The surface that this binder covers on its target, Cytochrome b5 domain-containing protein 1 from Eremoneura, combines a patch of beta strands, a glycine-rich loop, and an acidic stretch leading into a run of prolines. The binder is a helical miniprotein of 73 residues, so any higher residue number belongs to the target. All structures and binding changes here are computed predictions, not measurements.

Target sequence: MERPINKMRYYLKDEVVSHNKKDDCWVIIHRNIYDLTPMLKDRFDNWNRTLDYLVAHAGKDLTHFFHENGEPRTEISPSTGRPRVLFPPILEVAISEFCKTPGEMWSQDPFYHIGTVTKRARLIRIVNTLTAQTQYMTVCNEDSIYDIQQKYKQRYNHHAGSYEWRKFSNGGKSCSILNLNGTLDENGLTDDEDSNVELPPPSIWLYYTDDITIA

Starting binder: SKEQRREMMAKLYEQYPQLEQGPRPELLEVLRAIIEEYRDALTDEQVERVENSINATYYAQEEIEKRLEAARQ

Round 1 makes Glu48Asn + Glu63Ile in helix 3. Glu48 rests against target Ser169, while Glu63 has no lasting contact. With the pair introduced, predicted affinity rises, and both mutations are kept. Asn48 adds a hydrogen bond to the Phe168 backbone, and Ile63 meets Tyr207. A short neutral amide may suit the loop's edge, though either mutation could supply the gain.

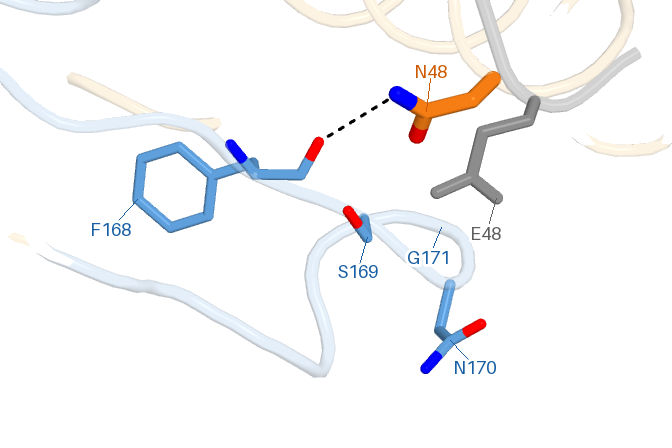
Glu48Asn is shown by target Phe168 through Gly171, with the old side chain gray, the new one orange and target residues blue. In every panel, a dashed line is a polar contact in that particular model; the text follows the consensus of the predictions, so the two can differ.

Round 2 tries Gln46Val + Arg49Asn + Glu51Met in helix 3. Gln46 and Arg49 both engage target Asp192, and Arg49 and Glu51 hydrogen-bond to the backbones of Pro200 and Gly171, respectively. Modelling places this variant far below the running best. No reliable binding mode emerges, plausibly because several polar links go at once.

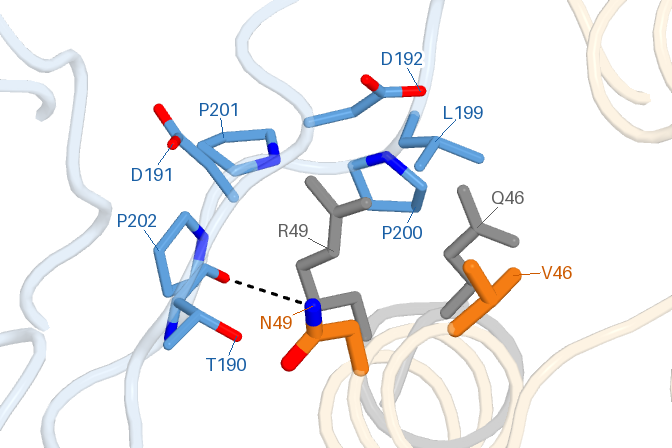
Arg49Asn and Gln46Val appear with target Asp192, Leu199 and Pro200.

Round 3 brings Asn48Tyr + Val50Thr + Ala56Met. Asn48 bonds to the target's Phe168 backbone, Val50 grazes Leu199 and Pro200, and Ala56 sits against Trp205. Expected affinity is greatly reduced. The binder cannot be placed with confidence, perhaps because tyrosine and methionine crowd sites fitted to smaller residues.

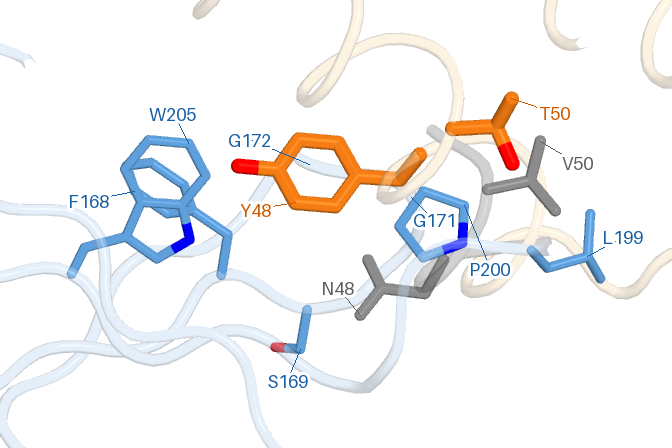
Asn48Tyr and Val50Thr appear with target Phe168, Leu199, Pro200 and Trp205.

Round 4 combines Arg32Val + Tyr59Gln. Arg32, in helix 2, brushes target Gly171, while Tyr59, in helix 3, lies against Phe168, Gly172 and Trp205 and hydrogen-bonds to the glycine loop. With these introduced, predicted affinity falls sharply. The complex becomes uncertain, and losing the ring among aromatic neighbours is one likely cause.

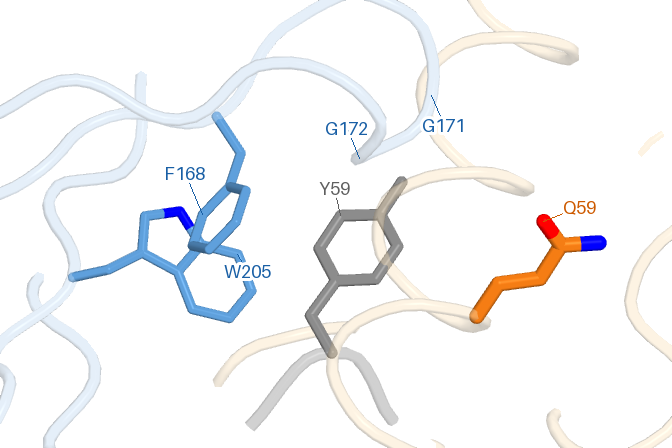
Tyr59Gln is overlaid on the earlier pose beside target Phe168, Gly171, Gly172 and Trp205.

Round 5 tests Lys2Met + Glu51Asp + Arg67Glu. Lys2, in helix 1, touches target Glu198, Glu51 bonds to the Gly171 backbone, and Arg67 touches Ile214. The prediction puts the trio far below the running best. No dependable arrangement appears; losing positive charge may hurt against an acidic surface.

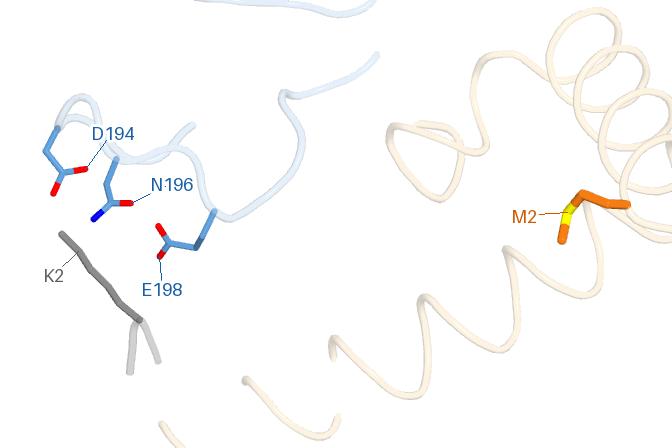
Lys2Met is overlaid on the earlier pose beside target Asp194, Asn196 and Glu198.

Round 6 alters helix 1 with Lys2Glu + Arg5Phe + Met9Ile. Lys2 touches target Glu198, Arg5 forms a salt bridge with it, and Met9 covers Leu199 and Pro200. Computed affinity is much reduced. The binder's position is unresolved, plausibly because an acid now faces Glu198 and the salt bridge cannot form.

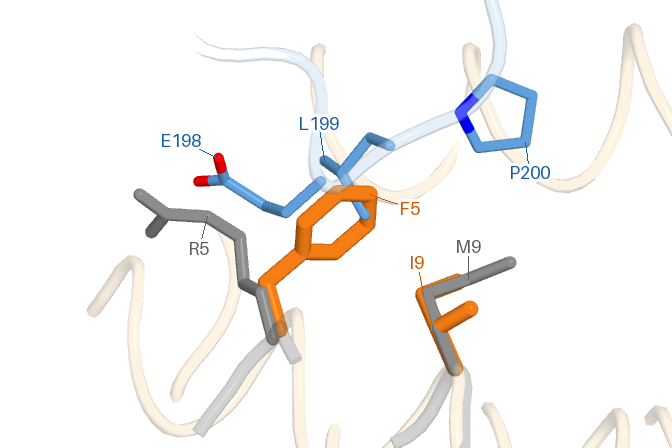
Met9Ile and Arg5Phe are overlaid on the earlier pose beside target Glu198, Leu199 and Pro200.

Round 7 makes Ser53Glu + Asn55Leu + Gln61Tyr in helix 3. Ser53 touches target Pro200, Asn55 grazes Trp205, and Gln61 has no regular partner. With these in place, predicted affinity rises, and all three carry forward. Glu53 forms a salt bridge with Arg125, Leu55 settles against Trp205, and Tyr61 stays free. Nearby, Val50 now rests on Pro200 and Ala56 on Val127. Charge pairing and nonpolar cover for the tryptophan may both help.

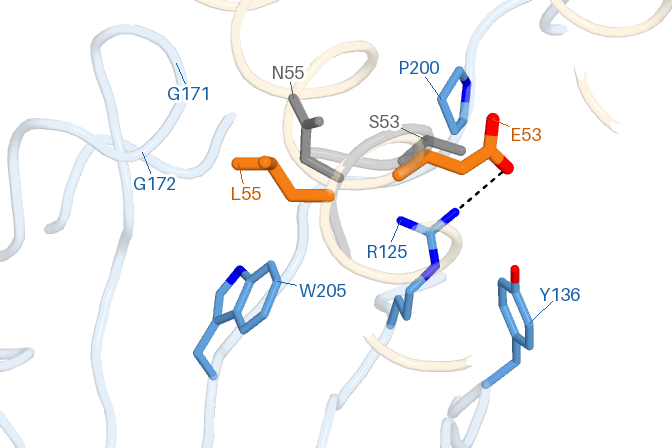
Ser53Glu and Asn55Leu appear with target Arg125, Pro200 and Trp205.

Round 8 tries Met9Asn + Asn48Gln + Val50Phe. Met9 and Val50 both lie on target Pro200, while Asn48 now bonds to the Asn170 backbone. Modelling ranks the variant far below the running best. It gives no trustworthy complex, perhaps through lost nonpolar contact at position 9 or crowding at 48 and 50.

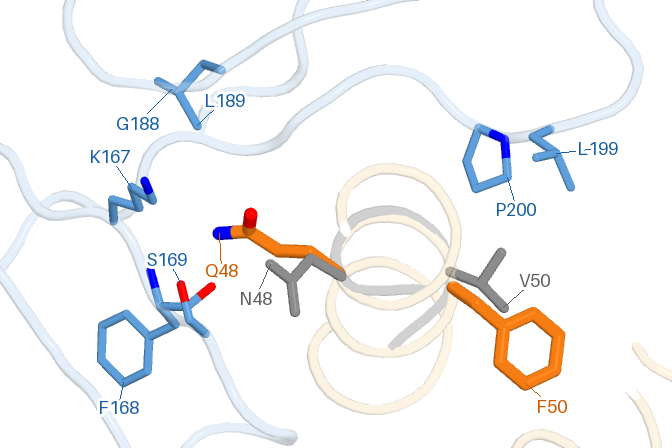
Asn48Gln and Val50Phe are overlaid on the earlier pose beside target Phe168, Ser169, Leu199 and Pro200.

Round 9 changes charges with Arg32Glu + Glu45Arg + Asn48Glu. Arg32 and Asn48 hydrogen-bond to the backbone of the target's glycine loop, and Glu45 skims Gly188 through Thr190. Expected affinity is greatly reduced. Placement is uncertain, possibly because glutamate cannot donate hydrogen bonds as arginine and asparagine do.

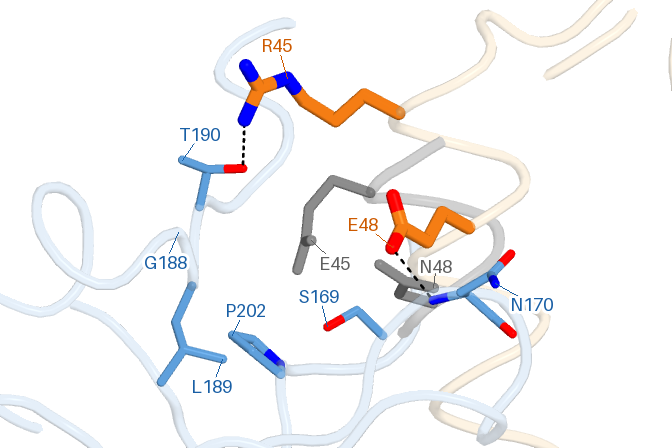
Asn48Glu and Glu45Arg appear with target Ser169, Asn170 and Gly188 through Thr190.

Round 10 makes Glu3Arg alone, at a helix 1 position with no persistent target contact. With it introduced, predicted affinity falls steeply. No reliable complex results, and the contacts do not explain why, a reason to treat explanations of similar collapses cautiously.

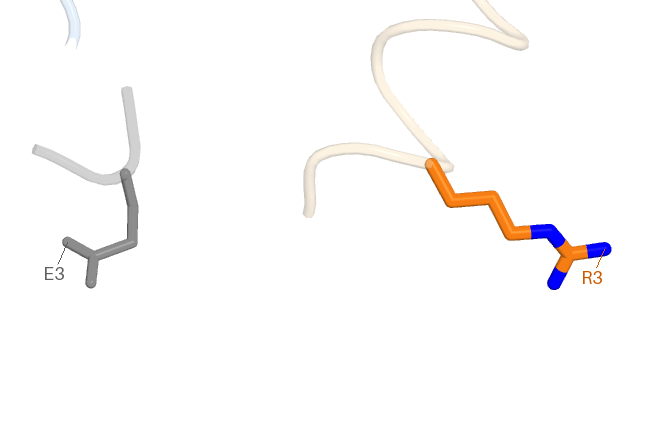
Glu3Arg is overlaid on the earlier pose, with no target residue close enough to draw.

Round 11 tests Ala56Ser, where the alanine nestles against target Val127 and Trp205. The prediction places it above the running best, and it is kept. Ser56 retains both contacts and adds a hydrogen bond to Arg125, which probably explains the gain, since a hydroxyl adds little bulk. Elsewhere, Lys2 gains a bond to the Asp194 backbone and Glu45 approaches Asp191 and Asp192, while Glu53 loses its salt bridge and Asn48 leaves Ser169 and Asn170.

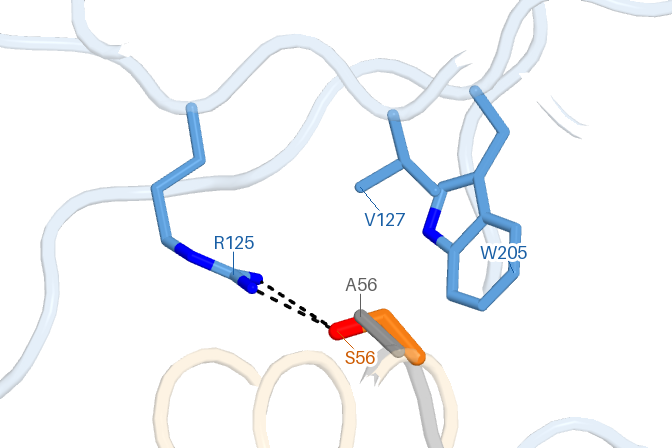
Ala56Ser appears with target Arg125, Val127 and Trp205.

Round 12 pairs Met9Ser + Glu45Met. Met9 covers target Leu199 and Pro200, and Glu45 touches Thr190 and Asp191, near the like-charged Asp192. Computed affinity is sharply reduced. The binder finds no clear position, suggesting that lost packing outweighs any relief of repulsion.

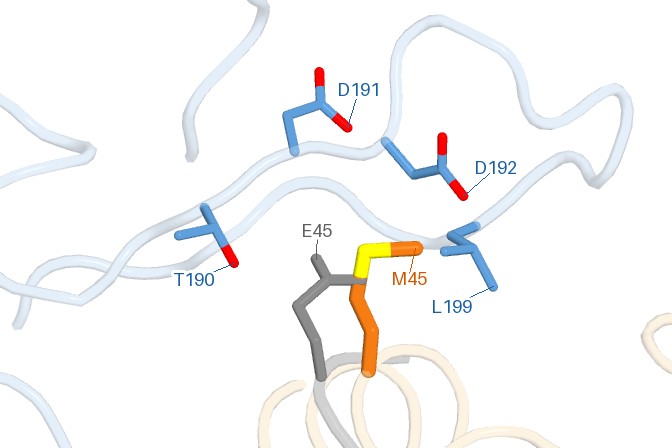
Glu45Met appears with target Thr190, Asp191, Asp192 and Leu199.

Round 13 brings Lys2Arg + Asp40Pro + Asn52Asp. Lys2 pairs with target Asp194 and Glu198, Asp40 has no stable contact, and Asn52 hydrogen-bonds to Trp205 and the Phe168 backbone. With these introduced, predicted affinity drops heavily. The interface is unresolved; aspartate lacks asparagine's donor group, and proline may distort helix 2.

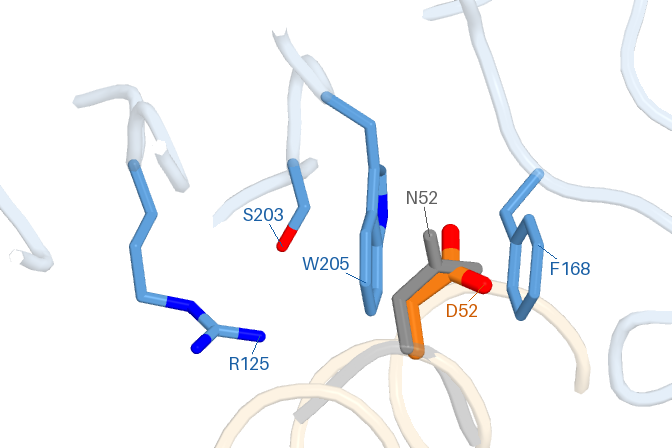
Asn52Asp appears with target Arg125, Phe168, Ser203 and Trp205.

Round 14 tries Arg32Gly + Glu51Asp, replacing residues that both hydrogen-bond to the target's Gly171 backbone. Modelling puts the pair far below the running best. No convincing complex forms, perhaps because neither shorter residue reaches the loop.

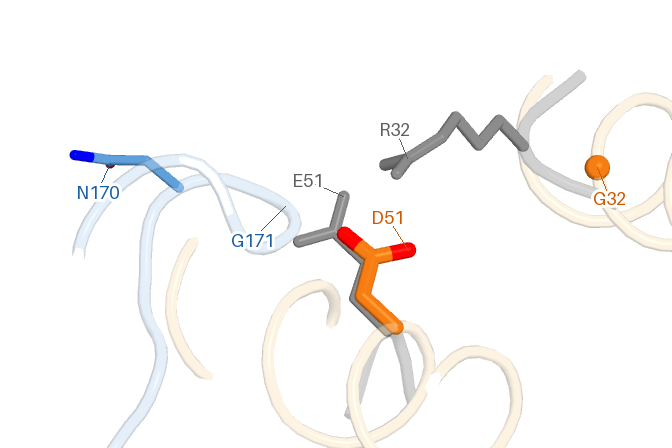
Glu51Asp and Arg32Gly appear with target Asn170 and Gly171.

Round 15 makes Asn48Gln + Arg49His + Ser56Ala. Asn48 bonds to target Phe168 and Ser56 to Arg125, while Arg49 pairs with Asp192 and bonds to Ser195, Asn196 and Pro200. Expected affinity is greatly reduced. The binder shifts: Gln48 only grazes the loop, His49 keeps just the Pro200 backbone bond, Ala56 cannot bond to Arg125, and Lys2 and Arg5 lose Asp194. New loop contacts from Asn52 and a restored Glu53 salt bridge apparently cannot compensate.

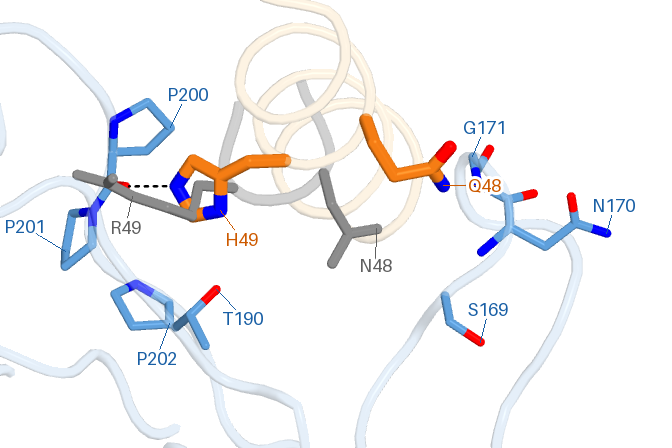
Arg49His and Asn48Gln appear with target Ser169 through Gly171 and Pro200 through Pro202.

The best design overall comes from round 11 and carries Glu48Asn + Ser53Glu + Asn55Leu + Ala56Ser + Gln61Tyr + Glu63Ile. It is predicted to bind far better than the start, with a confidently modelled interface.

Final binder: SKEQRREMMAKLYEQYPQLEQGPRPELLEVLRAIIEEYRDALTDEQVNRVENEILSTYYAYEIIEKRLEAARQ

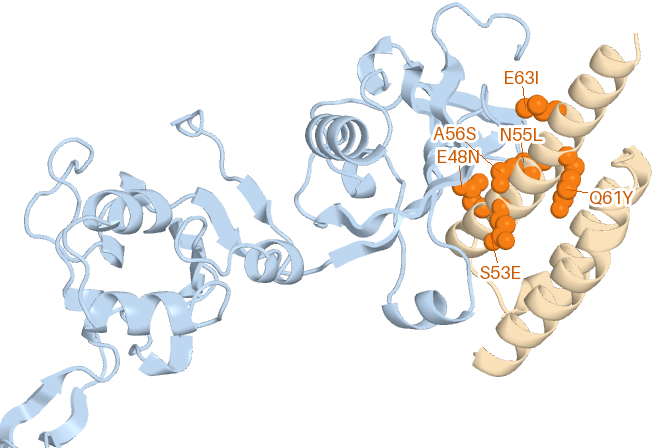
The whole final complex shows the target in pale blue and the binder in pale orange, with side chains that differ from the start as orange spheres.

Against this target, the predictions favor basic residues at binder positions 2, 5, 6 and 49, facing target Asp192, Asp194 and Glu198, with nonpolar Met9 and Val50 beside Leu199. Along Phe168 and the glycine loop, they favor backbone hydrogen-bond partners of suitable reach: short Asn48 and Asn52, and longer Arg32 and Glu51. Over the strands, they favor Leu55 on Trp205, Glu53 beside Arg125, an aromatic at 59, a nonpolar residue at 63, and a small hydroxyl at 56, the only gain traced to a single mutation.

They disfavor removing positive charge opposite the acidic stretch, adding bulk at 48, 50 or 56, making position 9 polar, and shortening the residues that reach the loop, although each of those lessons rests on combined mutations. Arginine at position 3 is disfavored on its own, so even a position outside the interface cannot be assumed free to change.